# Reading a nanobody interface on a UPF0102 protein

The surface this nanobody covers consists of a helix, the loop that follows it and a nearby strand. It belongs to UPF0102 protein KDC26_01270, from the Terrabacteria group.

Target sequence: MSDTRSVGKQAEDRAANYLLGLGYTLVTRRFKSSRGEIDLIALDGETLVFVEVKYRARGHERAAEAVGWTKQQRFHQAVKEYLAKADHPPMPSRYDLITLDEKSIRHEQDAFRPE

Starting nanobody: QVQLVESGGGPVEAGGSLRLSCAASGRIFSTSNMAWFRQAPGKEREFLSVLGKDGKPYSIADSVKGRFTMSRDPAKITVYLQMNGLKPEDTAVYYCAAFVKERRGDTTKFVTEADWGQGTQVTVSS

Backbone model:
Amino acid sequence: MSDTRSVGKQAEDRAANYLLGLGYTLVTRRFKSSRGEIDLIALDGETLVFVEVKYRARGHERAAEAVGWTKQQRFHQAVKEYLAKADHPPMPSRYDLITLDEKSIRHEQDAFRPE
Amino acid sequence: QVQLVESGGGPVEAGGSLRLSCAASGRIFSTSNMAWFRQAPGKEREFLSVLGKDGKPYSIADSVKGRFTMSRDPAKITVYLQMNGLKPEDTAVYYCAAFVKERRGDTTKFVTEADWGQGTQVTVSS
Repeated sequence: MSDTRSVGKQAEDRAANYLLGLGYTLVTRRFKSSRGEIDLIALDGETLVFVEVKYRARGHERAAEAVGWTKQQRFHQAVKEYLAKADHPPMPSRYDLITLDEKSIRHEQDAFRPE
Repeated sequence: QVQLVESGGGPVEAGGSLRLSCAASGRIFSTSNMAWFRQAPGKEREFLSVLGKDGKPYSIADSVKGRFTMSRDPAKITVYLQMNGLKPEDTAVYYCAAFVKERRGDTTKFVTEADWGQGTQVTVSS
């Protein structure tokens, strides 16, 4: 049985490579804020994409099961802190979920919207 | 039905050049972003370059920028990685990958699966 932290890092790396394969630009990994963290931040053209990454031993989850309300609020707070610190103009953004199991990736664009 | 076959690897001296090829099916070639990655022993797979079916997107990783160039040849249904100024740290298995973006359902959900080749070994001697 693999180390949970190691599996999570591997999943994050796989998600990053997937986004690069779609032509996204990676901006930051593991942005930490006072109340939460964002696994990946990327650019899809001119759109900022804030990404939650989850590894699934039991297969892929729906967005509602993967990211509960409390996690969504913490994620949103981290996004607000990122944007307050960022040195770039306001731009459209979205929140994506990437779930992975041992052999597959599911990418759910615009998977949740706070409020 | 779908196969990505890398070739052109081998031993090369530092400072040398190699051109890697990735042969793909016509369907994969016409519908996918094609990418090169590499994996050195004991290291994680590293992104090198991506090139879309219409020439966009195109990017090269900073670690190899200025030395590696990716291109497509529609007539041969092949993508290439031209590698110049090779260094011992470029020693790795080089993989071709295809990324197909799919939309499913009545929401903005997407399910994407990368196809990978078997890899070709590049060994750069000092």

The structures, and the effect of each sequence change, are computed rather than measured. Numbering is sequential along each chain, with no antibody scheme, and residues belong to the binder unless marked as the target's. Each variant is built on and compared with the working design, the best so far.

## CDR3 and CDR1 beside the strand and helix

In CDR3, T112 rests against target Y18, and E113 grazes target K103, S104 and I105. What is T112->L + E113->S predicted to do to binding?

Prediction: It weakens binding greatly. No reliable pose emerges, so contacts cannot show which substitution is responsible.

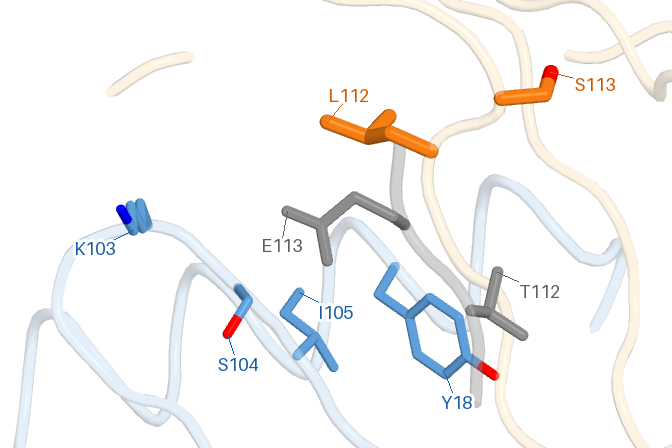
T112->L + E113->S on the earlier pose near target Y18 and K103 to I105, with old side chains gray, new ones orange and target residues blue. Dashes in these pictures mark polar contacts in a single prediction; a bond that most other predictions lack is treated as absent in the text.

F110 lightly touches target R106 and H107, while E113 skims target K103 to I105. Does F110->Y + E113->H retain, exceed or fall short of the working design's predicted binding?

Prediction: It falls short. Y110 lies against target Q109 and pairs backbones with it, while H113 brushes target Y18. The pose shifts, giving framework F37 and F47 new helix contacts, but N33 loses its hydrogen bond to target G21, which may outweigh the gains.

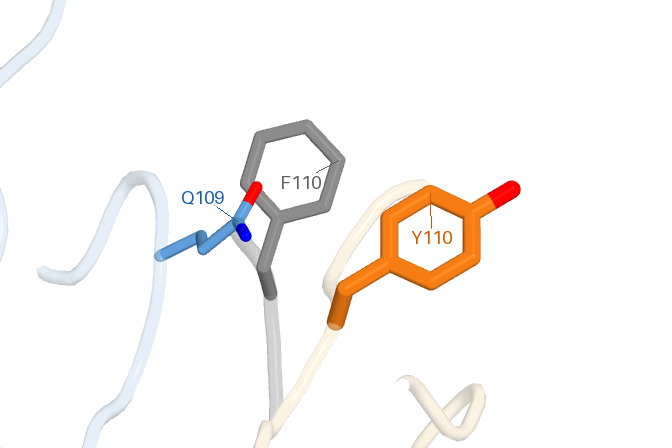
F110->Y beside target Q109, with the old binder laid onto the new pose.

N33 in CDR1 hydrogen-bonds to the backbone of target G21 and L22, and E113 just reaches target K103 to I105. Does N33->L + E113->N push predicted affinity up or down?

Prediction: Far down, with no dependable pose. Leucine's side chain cannot form hydrogen bonds, a plausible cause, although E113->N may contribute.

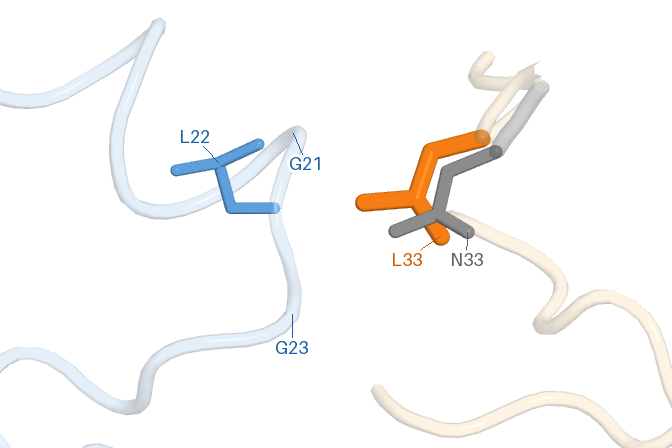
N33->L on the earlier pose, near target G21, L22 and G23.

T108 grazes target E108, as E113 does target K103 to I105. Might T108->S + E113->S be expected to bind more poorly?

Prediction: Yes, much more poorly, and the binder cannot be placed with confidence. Every variant replacing E113 fares worse, hinting that its charge matters, but it never changes alone and its faint contacts explain little.

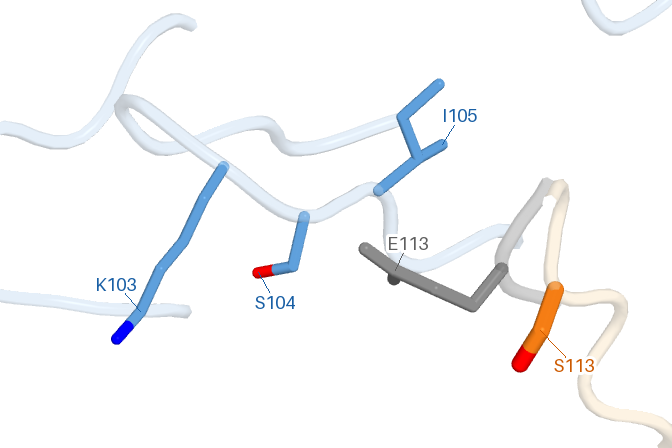
E113->S on the earlier pose, near target K103, S104 and I105.

F110 brushes target R106 and H107, and T112 sits on target Y18. Is F110->R + T112->V a good or bad idea for predicted binding?

Prediction: A good idea; affinity rises, and this becomes the working design. R110 lies against target H60, and V112 just reaches target K103. Between them, V111 now meets target Y18 and pairs backbones with target I105. The benefit may come from reseating the loop along the strand.

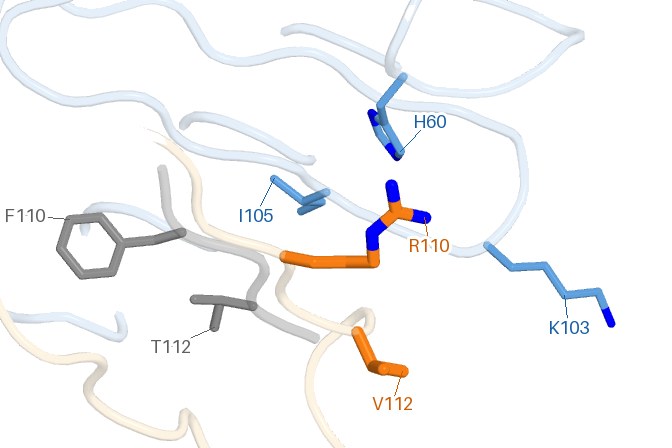
F110->R + T112->V near target H60, K103 and I105, with the old binder laid onto the new pose.

## Around the end of the helix

P57 in CDR2 rests on target G23, and F99 in CDR3 covers target N17, Y18 and G21. What should P57->L + F99->W do to modelled binding?

Prediction: It weakens binding severely, leaving no trustworthy pose. Target glycines allow a very close approach, so larger side chains may not fit here.

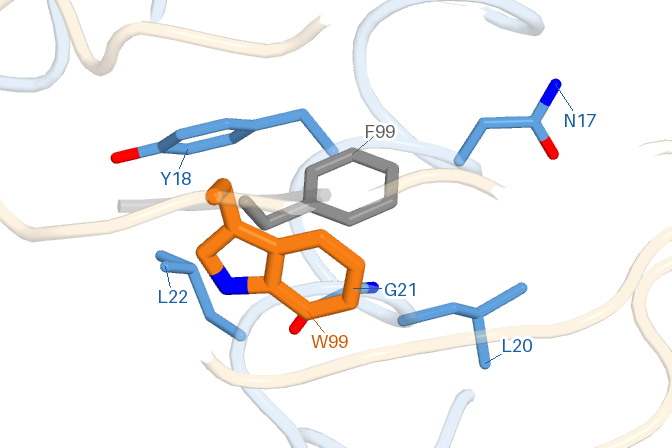
F99->W on the earlier pose, among target N17, Y18, L20, G21 and L22.

F99 lies over target N17, Y18 and G21, while V111 touches target Y18 and pairs backbones with target I105. Is F99->Q + V111->I expected to retain, exceed or fall short of the working design's binding?

Prediction: It falls far short, and no clear pose is found. Polar glutamine probably replaces the flat, nonpolar ring poorly, though V111->I could share the blame.

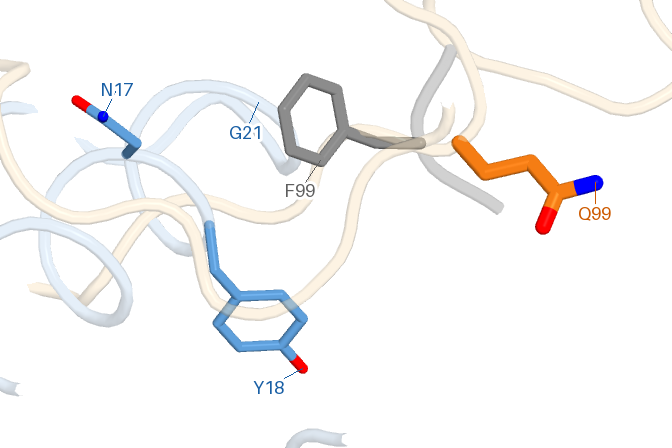
F99->Q on the earlier pose, near target N17, Y18 and G21.

## The charged residues of CDR3

K101 grazes target L22, and K109 skims target I105, R106 and H107. V111 contacts target Y18 and the backbone of target I105. Which way does K101->R + K109->E + V111->E move predicted affinity?

Prediction: Up, and all three substitutions join the working design. R101 hydrogen-bonds to the backbone of target L22 and forms a salt bridge with target D44. E109 settles against target H60 and R106, while E111 only brushes target K103 and S104. Backbone pairing now links T108 to target H107 and R110 to target I105. Arginine's reach and a negative charge near target R106 may both help, but neither is isolated.

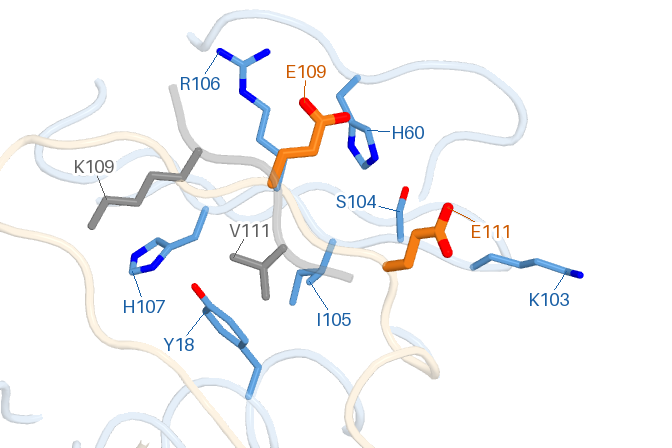
K109->E + V111->E among target Y18, H60 and K103 to H107.

R101 bonds to target L22 and D44, D106 lightly touches target H107 and Q109, and R110 pairs backbones with target I105. Might R101->I + D106->T + R110->Y be expected to bind more poorly?

Prediction: Yes, poorer binding is expected. I101 merely rests on target L22, and T106 has no lasting contact. In a shifted pose, Y110 pairs backbones with target H107 and leans on target Q109. Both N33 and position 101 lose their hydrogen bonds to target L22, which may loosen the hold on the helix end.

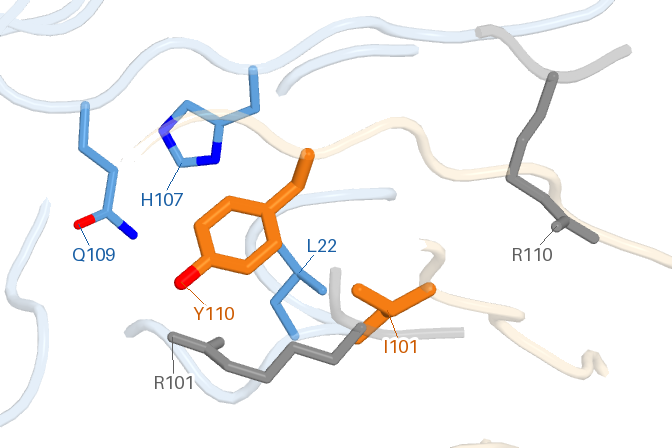
R101->I + R110->Y near target L22, H107 and Q109, with the old binder laid onto the new pose.

## The CDRs around the target's glycines

P57 sits against target G23, and F99 against target Y18 and G21. Is P57->L + F99->L a good or bad idea for modelled binding?

Prediction: A bad idea; binding drops steeply, with no reliable pose. Leucine may lack the flat shape needed at 99. However, P57->L also accompanies the tryptophan variant and could account for both losses.

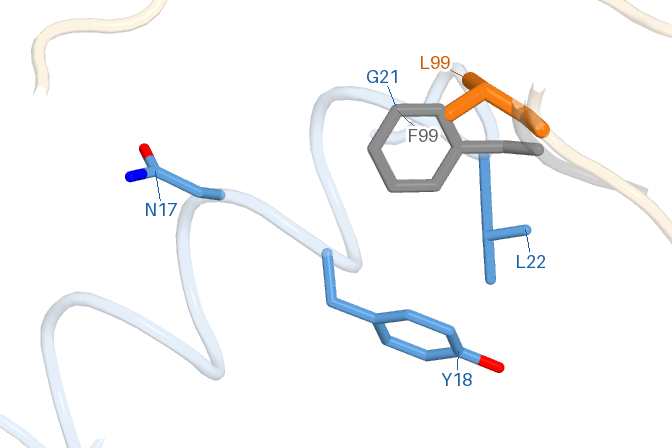
F99->L on the earlier pose, near target N17, Y18, G21 and L22.

Neither M34 in CDR1 nor Y58 in CDR2 touches the target consistently. What is M34->I + Y58->R expected to do to binding?

Prediction: It weakens binding greatly. I34 also lacks steady contact, and R58 only grazes target G23. Yet the pose shifts, T107 leaves target R106 and E108, and T108 loses its backbone pairing with target H107. Position 34 usually points into a nanobody's core, so an indirect effect on loop placement is plausible.

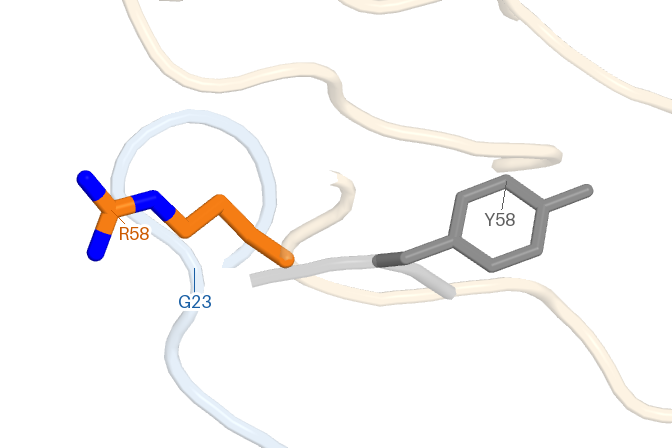
Y58->R beside target G23.

N33 bonds to the backbone of target G21 and L22, and E111 skims target K103 and S104. Does N33->Q + E111->Y retain, exceed or fall short of the working design's computed binding?

Prediction: It falls far short, and its placement is uncertain. Glutamine keeps the amide but may be too long for the same hydrogen bonds. The bulky Y111 is another possible cause.

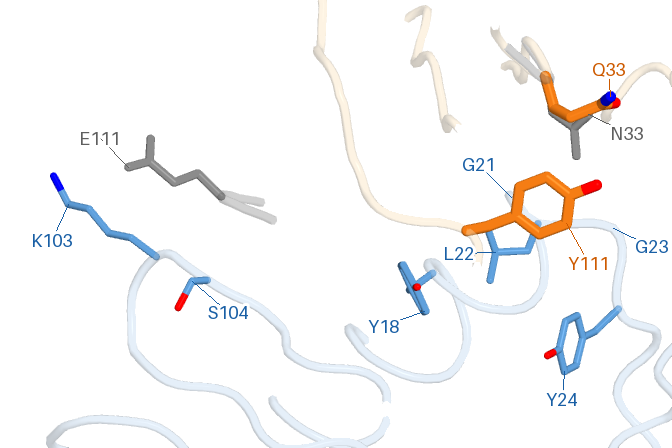
N33->Q + E111->Y on the earlier pose, near target Y18, G21 to Y24, K103 and S104.

## CDR2 and the strand-facing stretch of CDR3

P57 contacts target G23, R104 lies near the like-charged target R94, and R110 pairs backbones with target I105. Does P57->Y + R104->Y + R110->I send predicted affinity up or down?

Prediction: Sharply down, without a dependable pose. Any relief from charge repulsion seems to be overwhelmed, perhaps by tyrosine crowding target G23.

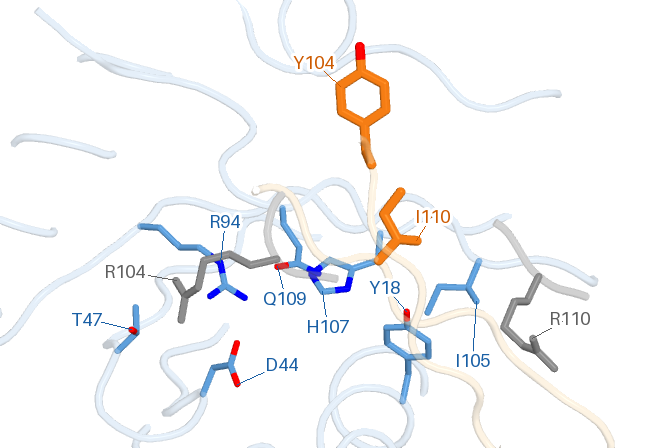
R104->Y + R110->I on the earlier pose, with target residues including R94, I105 and H107.

K53 has no lasting target contact, D106 brushes target H107 and Q109, and R110 pairs with the backbone of target I105. Might K53->P + D106->G + R110->E be expected to bind more poorly?

Prediction: Yes, far more poorly. E110 pairs backbones with target H107, while P53 and G106 make no steady contact. N33 loses its bond to target L22, R101 its salt bridge to target D44, and T107 its contact with target R106. These losses, perhaps with added flexibility from glycine, could explain the drop.

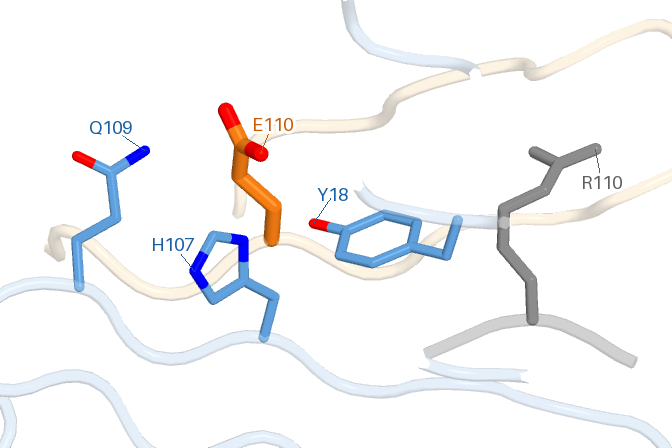
R110->E near target Y18, H107 and Q109, with the old binder laid onto the new pose.

D54 has no consistent target contact, F99 covers target Y18 and G21, and E111 grazes target K103 and S104. Is D54->S + F99->Y + E111->D a good or bad idea for predicted binding?

Prediction: A bad idea; binding drops greatly. Y99 meets target N17, Y18 and G21, D111 rests on target S104, and S54 gains no steady contact. However, R101 loses its salt bridge to target D44, and T108 its pairing with target H107. Even conservative substitutions may disturb how CDR3 sits.

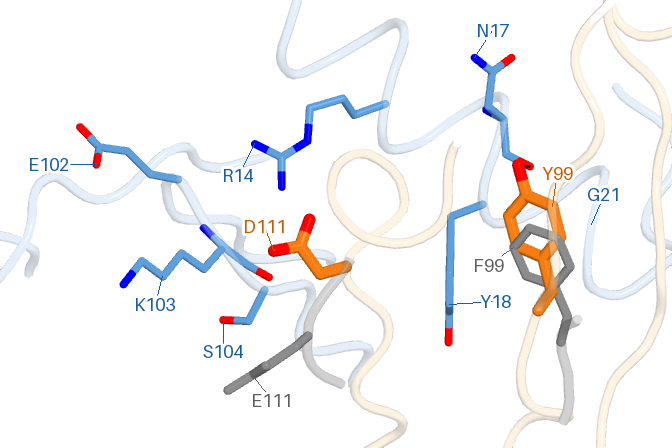
F99->Y + E111->D with target residues including N17, Y18, G21 and S104.

K53 makes no steady contact with the target, and R110 pairs backbones with target I105. What is K53->P + R110->F predicted to do to binding?

Prediction: It strengthens binding, and both substitutions are kept. P53 still lacks steady contact, but the pose shifts, and F110 pairs backbones with target H107 and lies against target Q109. F99 gains contact with target N17. R101 trades its salt bridge for packing against target L22, and T107 leaves target R106 and E108.

The ring at 110 may suit this strand, yet Y110 makes the same contacts in a weaker variant, and P53 also appears in one. Unlike those variants, this one keeps N33 bonded to target L22, so the gain may depend on holding strand and helix together.

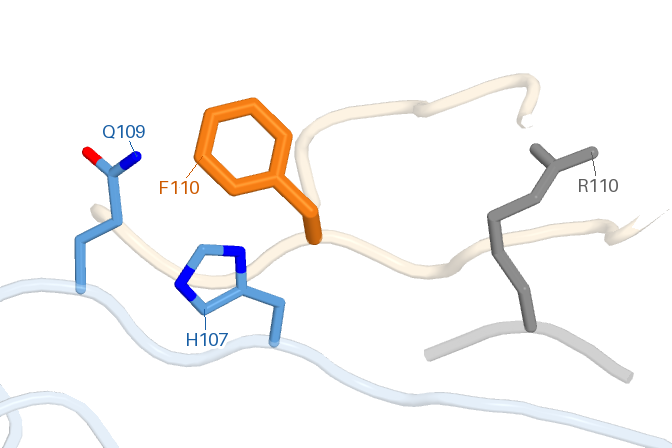
R110->F near target H107 and Q109, with the old binder laid onto the new pose.

## The whole interface

This last working design is the best overall and is predicted to bind far better than the start. Its net changes are K53->P + K101->R + K109->E + V111->E + T112->V, with position 110 back at its original phenylalanine.

Final nanobody: QVQLVESGGGPVEAGGSLRLSCAASGRIFSTSNMAWFRQAPGKEREFLSVLGPDGKPYSIADSVKGRFTMSRDPAKITVYLQMNGLKPEDTAVYYCAAFVRERRGDTTEFEVEADWGQGTQVTVSS

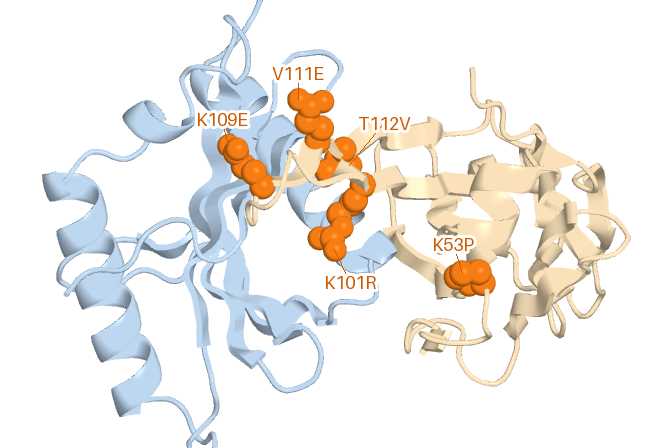
The final complex, with the target pale blue, the binder pale orange and side chains that differ from the start as orange spheres.

At the helix end, the predictions favor a short amide at 33 for the backbone of target G21 and L22, a compact proline at 57 against target G23, and phenylalanine at 99 over target N17, Y18 and G21. The long R101 adds packing against target Y18 and L22. Nonpolar F37, F47 and V50 also cover the helix, and E44 forms a salt bridge with target K9, though these positions are untested.

Along the strand, the favored design pairs the backbones of T108, F110 and V112 with target Q109, H107 and I105, respectively. It offers an aromatic ring at 110, a small nonpolar side chain at 112, and glutamates at 109 and 111 that form salt bridges with target R106.

The predictions disfavor variants that replace N33, P57, F99 or E113, or that gain strand contacts while losing hydrogen bonds at the helix end. Since every variant combines substitutions, these preferences are firmer for combinations than for any single residue.